The target is a C-type lectin domain-containing protein from Eupercaria: MENGTMQTHHFVPFYCFSLTAVEVKKTWEGALEYCRETHTDLTTLQSDTEQLLTLSEIRHDHITGRVWIGLRFLGDHWLWVNGDPMVYENWRQGDQEHQCPLRKRCGALTKEGHWENWDCGEELHFISLAMRTV

The starting design is a 90-residue minibinder: MLKIFIEPKKAENDNLGAEFIVKESEDGKKKYLKKPKIYSYNPEKDETKVIKEYDDIEIPLNATEEEIIKIAKKIAEENGFKDIKVILIR

The target's site offers a hydrophobic patch of L74, L79 and V81, with charged E29, R36 and R72 nearby. It continues across F73, G75 and D76 to a loop carrying C100, L102, R103 and R105. All structures and binding outcomes here are computed, not measured. Each candidate makes substitutions in the current lead, the best binder so far, beginning with the starting design.

Q: How do K85R and I89L, both on strand 6, affect predicted binding?

A: Negatively. R85 keeps the salt bridge to target E29 but no longer packs against it, while L89 touches target L79 and V81 as isoleucine does. These similar contacts leave the cause unclear, and the starting design stays.

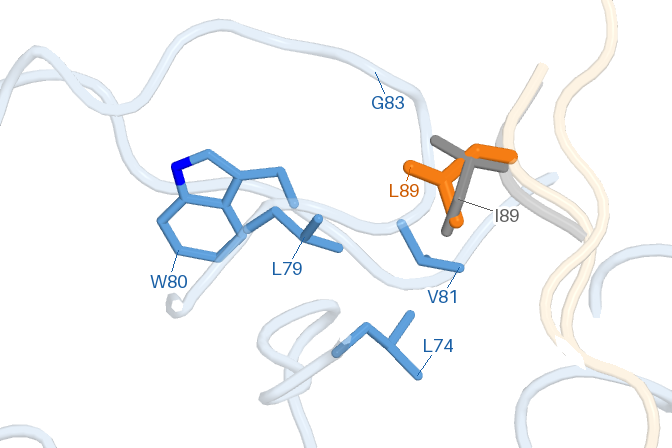
I89L beside target L79 and V81, with the old side chain gray, the new one orange and target residues blue. Each close-up shows one of several predicted models, with close polar atoms joined by dashes; the text follows the consensus of the predictions, so the two can differ.

Q: Would K34D make the modelled binding any different?

A: No, essentially no different. Neither lysine nor aspartate at this loop position keeps contact with the target, which probably explains why reversing the charge matters little. K34 stays.

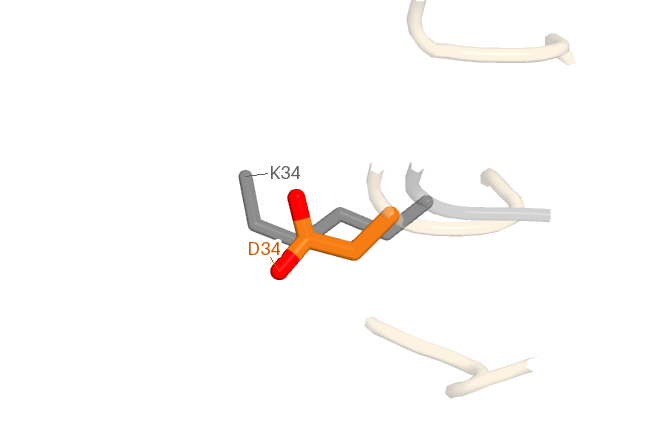
K34D, with no target residue near enough to draw.

Q: Is the candidate with F5M, K85N and I87V expected to bind worse?

A: No, about equally, and it is not adopted. On strand 1, M5 keeps target L74 but loses L79. V87 still meets target L74, and N85 swaps the salt bridge to target E29 for a hydrogen bond. A new hydrogen bond from binder T48 to target D76 may offset the losses.

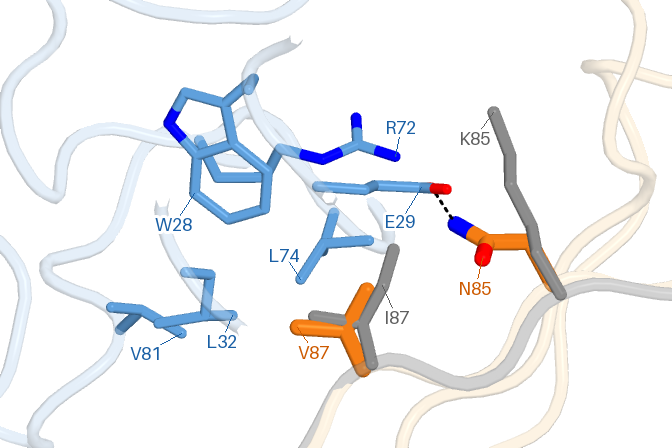
I87V and K85N near target E29, R72 and L74.

Q: True or false: F5T with T48H is predicted to bind less tightly than the current lead.

A: True, so both are dropped. T5 reaches target L74 but no longer L79, plausibly because a small polar residue covers the patch poorly. On strand 5, H48 keeps threonine's contact with target D76. Binder I87 gains target E29, while binder N15 loses its hydrogen bond to target R105.

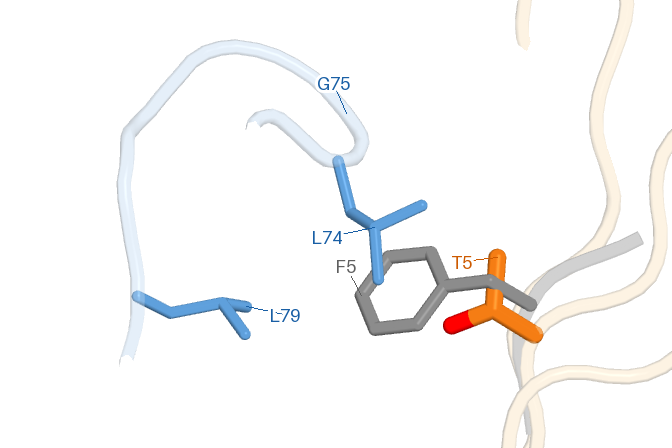
F5T beside target L74, G75 and L79.

Q: What do A11F, E44D and I89V do to computed binding?

A: They improve it, and this becomes the current lead. Previously idle loop positions engage: F11 lies against target R105, and D44 forms a salt bridge with target R103. Aromatic rings and acids both suit arginine, though no substitution can take sole credit. V89 retains target L79 and V81. Binder Y41 moves from target F73 and D76 to R105, binder P43 gains target R103, and binder N15 loses its hydrogen bond.

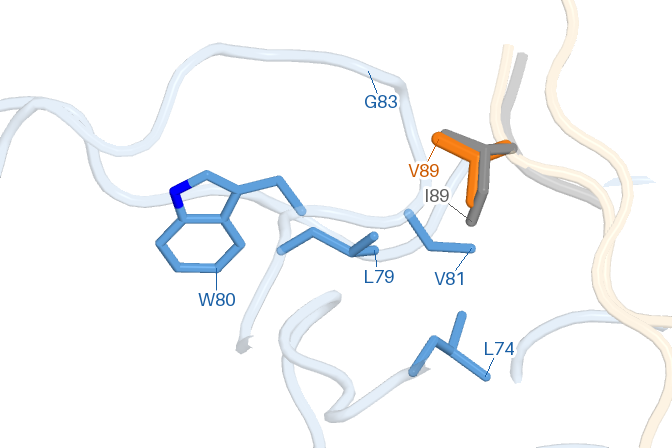
I89V beside target L79 and V81.

Q: Would L88Y change the predicted grip on the target?

A: Yes, it weakens, so L88 stays. Tyrosine preserves this strand 6 position's backbone hydrogen bond to target R36 and adds packing there, while binder Y41 gains a hydrogen bond to target R105. The added contacts do not explain the decline.

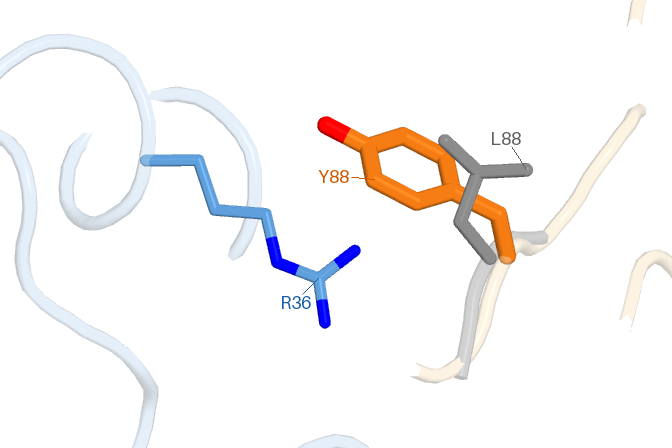
L88Y next to target R36.

Q: Is Y39R with K85E going to bind worse in the model?

A: No, about equally, and the current lead stands. On strand 4, R39 gives up tyrosine's packing and hydrogen bond with target G75. E85 switches salt-bridge partners from target E29 to R72, still leaving a like charge nearby. Binder E7 gains target L74, G75 and R105, perhaps compensating as binder Y41 and P43 lose target R105 and R103, respectively.

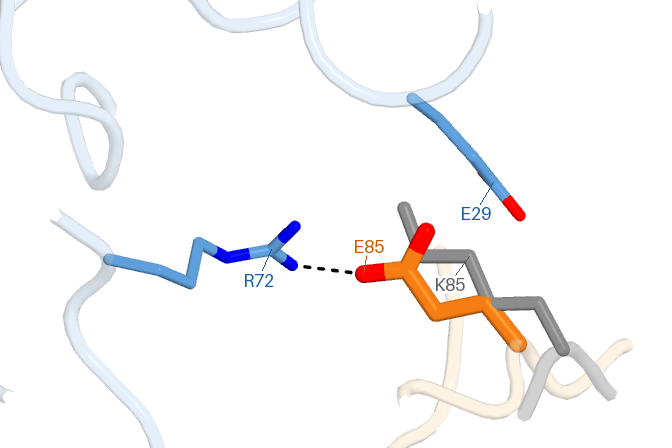
K85E near target E29 and R72.

Q: True or false: I87P loosens predicted binding.

A: True, and by a large margin, so I87 stays. Isoleucine rests on target L74, whereas the proline candidate cannot be placed reliably. Proline lacks a backbone amide hydrogen and fits strands poorly, so it probably distorts strand 6.

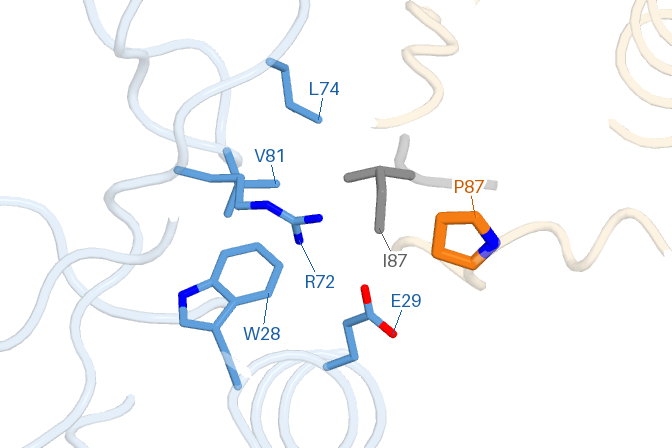
I87P laid onto the earlier pose, near target L74 and V81.

Q: How is modelled binding affected by E12W, Y41Q and T48K?

A: Negatively, and none is kept. Loop residue E12 grazes target R103, while W12 has no lasting contact. Q41, on strand 4, replaces packing against target R105 with a hydrogen bond. K48 extends a faint touch on target G75 into packing against G75 and D76, and binder P43 loses target R103. Lost packing near the arginines may outweigh the gains.

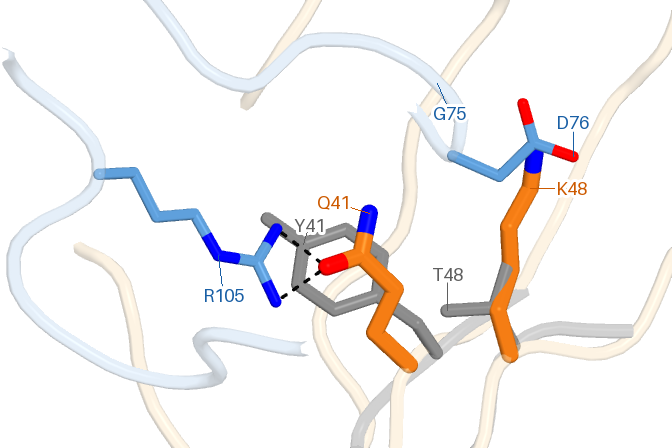
Y41Q and T48K near target G75, D76 and R105.

Q: Would T48I be expected to bind any differently from the current lead?

A: Yes, more strongly, and it takes over. Where threonine only brushes target G75, isoleucine nestles against target F73, D76, C100 and L102. A larger, nonpolar branched side chain seems to suit this mostly hydrophobic spot. Binder E7 also gains a salt bridge to target R105 as binder Y41 leaves that arginine.

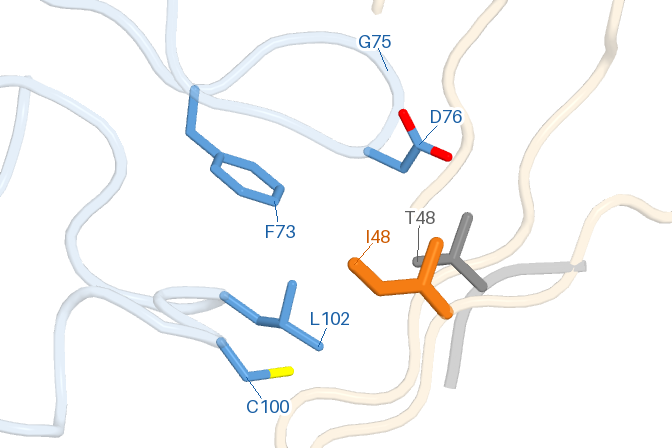
T48I among target F73, D76, C100 and L102.

Q: Is the F11Y candidate predicted to bind worse?

A: No, about the same, so F11 remains. The ring trades target R105 for G121, while binder Y41 returns to target R105. One aromatic residue may be standing in for another.

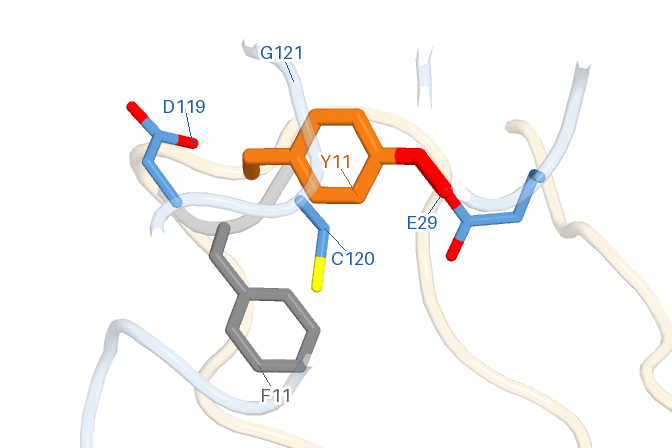
F11Y near target C120 and G121, with the old binder laid onto the new pose.

Q: True or false: E7R with Y39D lowers computed affinity.

A: True, sharply, and the pair is discarded. In the current lead, E7 on strand 1 forms salt bridges with target R72 and R105, and Y39 covers target G75 and D76. The candidate has no dependable bound arrangement. Repulsion is plausible at either position, with R7 facing arginines and D39 near an aspartate.

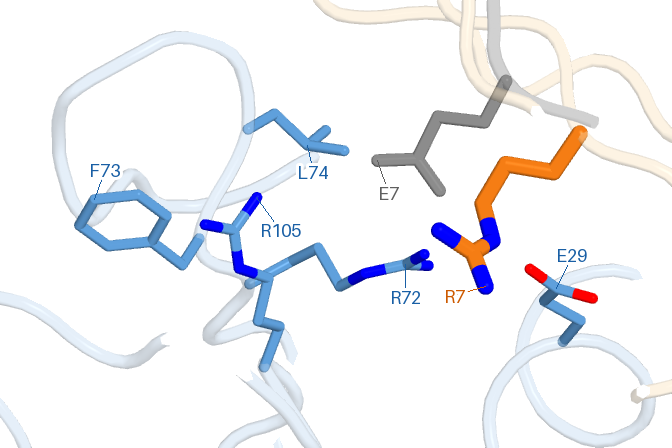
E7R near target E29, R72 and R105.

Q: How does predicted binding respond to F5L and L88F?

A: Very badly, so neither is carried forward. F5 covers target L74 and L79, and the L88 backbone bonds to target R36, but the candidate finds no convincing placement. Both substitutions are hydrophobic, suggesting that shape matters at one or both positions.

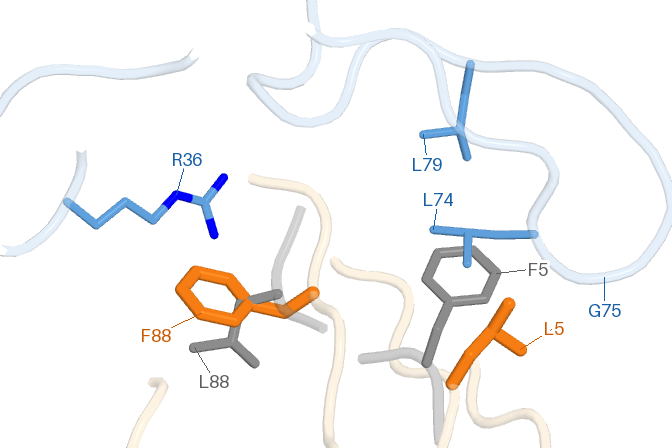
F5L and L88F with target R36, L74 and L79.

Q: Would P43L with D46N alter modelled binding?

A: Yes, it strengthens, giving a new current lead. Loop residue L43 keeps proline's contacts with target L102 and R103. On strand 5, N46 still touches target C100 and adds a hydrogen bond to its backbone, possibly because an amide can donate where aspartate cannot. Binder R90 also gains a backbone hydrogen bond with target V81. Either substitution could be responsible.

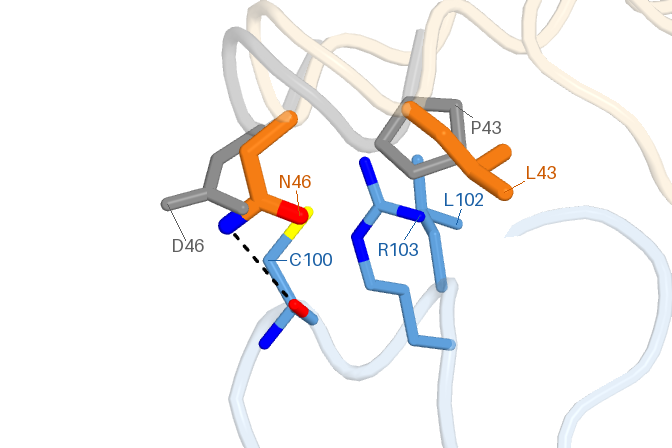
P43L and D46N beside target C100, L102 and R103.

Q: Is E7D with E47R expected to bind worse?

A: Yes, worse, and both are set aside. D7 retains the salt bridges to target R72 and R105, and position 47 on strand 5 only skims target L102 either way. Binder R90 loses its backbone bond to target V81. The shorter acid might strain the fit, but its effect is not isolated.

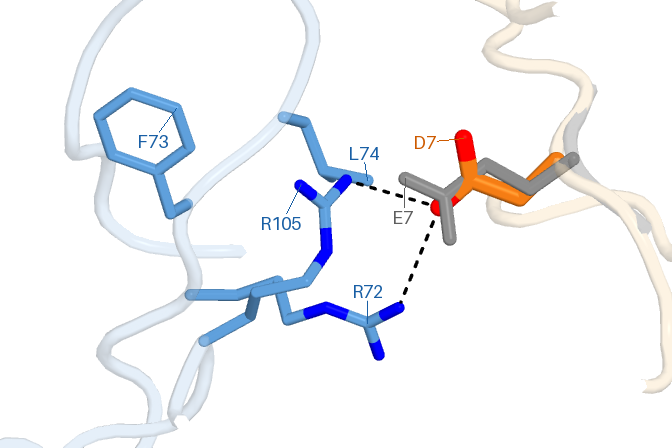
E7D beside target R72 and R105.

Q: True or false: the F5K candidate binds less tightly in the model.

A: True, far less tightly, so F5 stays. Phenylalanine spreads across target L74, G75 and L79, while lysine yields no trustworthy complex. Burying a charge against those leucines is probably costly.

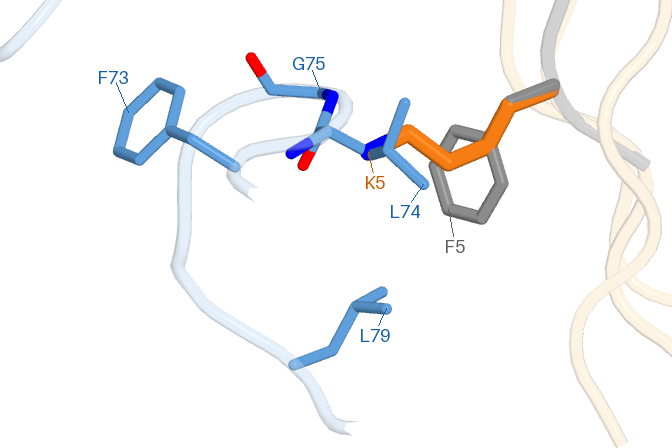
F5K laid onto the earlier pose, near target L74, G75 and L79.

Q: How is predicted binding affected by K85Q?

A: It isn't, really, and K85 is retained. Glutamine still packs against target E29, with a hydrogen bond replacing the salt bridge, and binder R90 loses its bond to target V81. Removing a positive charge near target R72 and R105 may balance these losses.

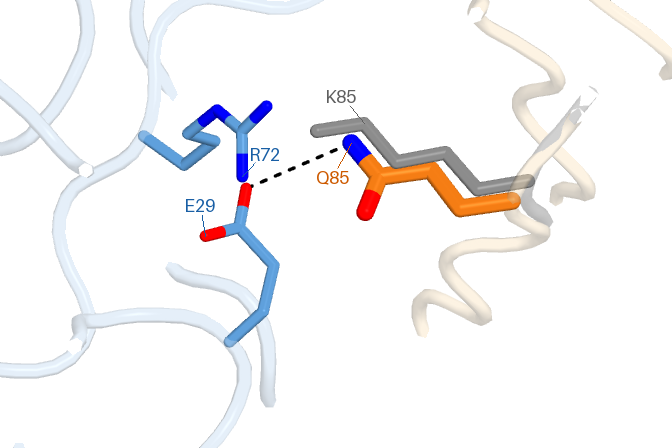
K85Q near target E29 and R72.

Q: Would N46I, L88F and R90L leave computed binding any different?

A: Yes, far weaker, and the current lead holds. The binder shifts, and the substituted positions lose their respective hydrogen bonds to target C100, R36 and V81, keeping no stable contact. Binder Y41 also leaves target L102. Isoleucine cannot reproduce asparagine's side-chain bonding, while the backbone bonds at 88 and 90 are presumably lost through the shift.

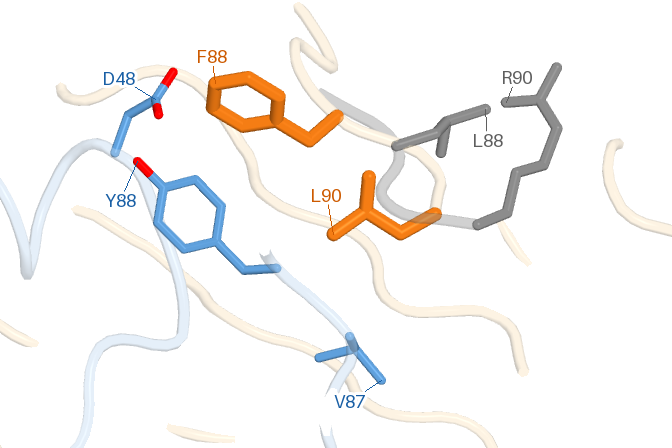
R90L and L88F near target D48, V87 and Y88, with the old binder laid onto the new pose.

The best design carries A11F, P43L, E44D, D46N, T48I and I89V, and is predicted to bind far better than the start, with a confidently modelled interface: MLKIFIEPKKFENDNLGAEFIVKESEDGKKKYLKKPKIYSYNLDKNEIKVIKEYDDIEIPLNATEEEIIKIAKKIAEENGFKDIKVILVR

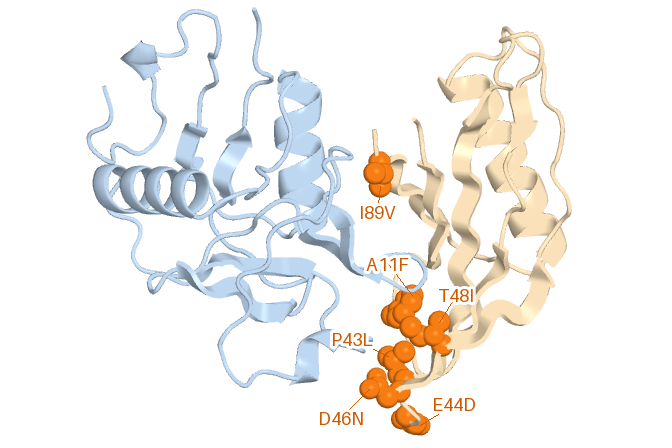
The final complex, with the target pale blue, the binder pale orange and side chains that differ from the start as orange spheres.

The predictions favor hydrophobic cover for target L74, L79 and V81, supplied by an aromatic F5 and branched I87 and V89. They also favor isoleucine at binder position 48, against target F73, C100 and L102, the only gain traced to a single substitution. Around target R72, R103 and R105, the preferred design places acidic E7 and D44, aromatic F11 and nonpolar L43. Binder Y39 and Y41 cover target G75, the N46 amide bonds to the backbone of target C100, and the binder's backbone at 88 and 90 holds target R36 and V81. Binder position 85 appears not to need its positive charge.

The predictions argue against lysine at binder position 5, proline at 87 and aromatic residues at 88. With less certainty, because those substitutions come in combination, they also discourage shortening or reversing the acid at position 7.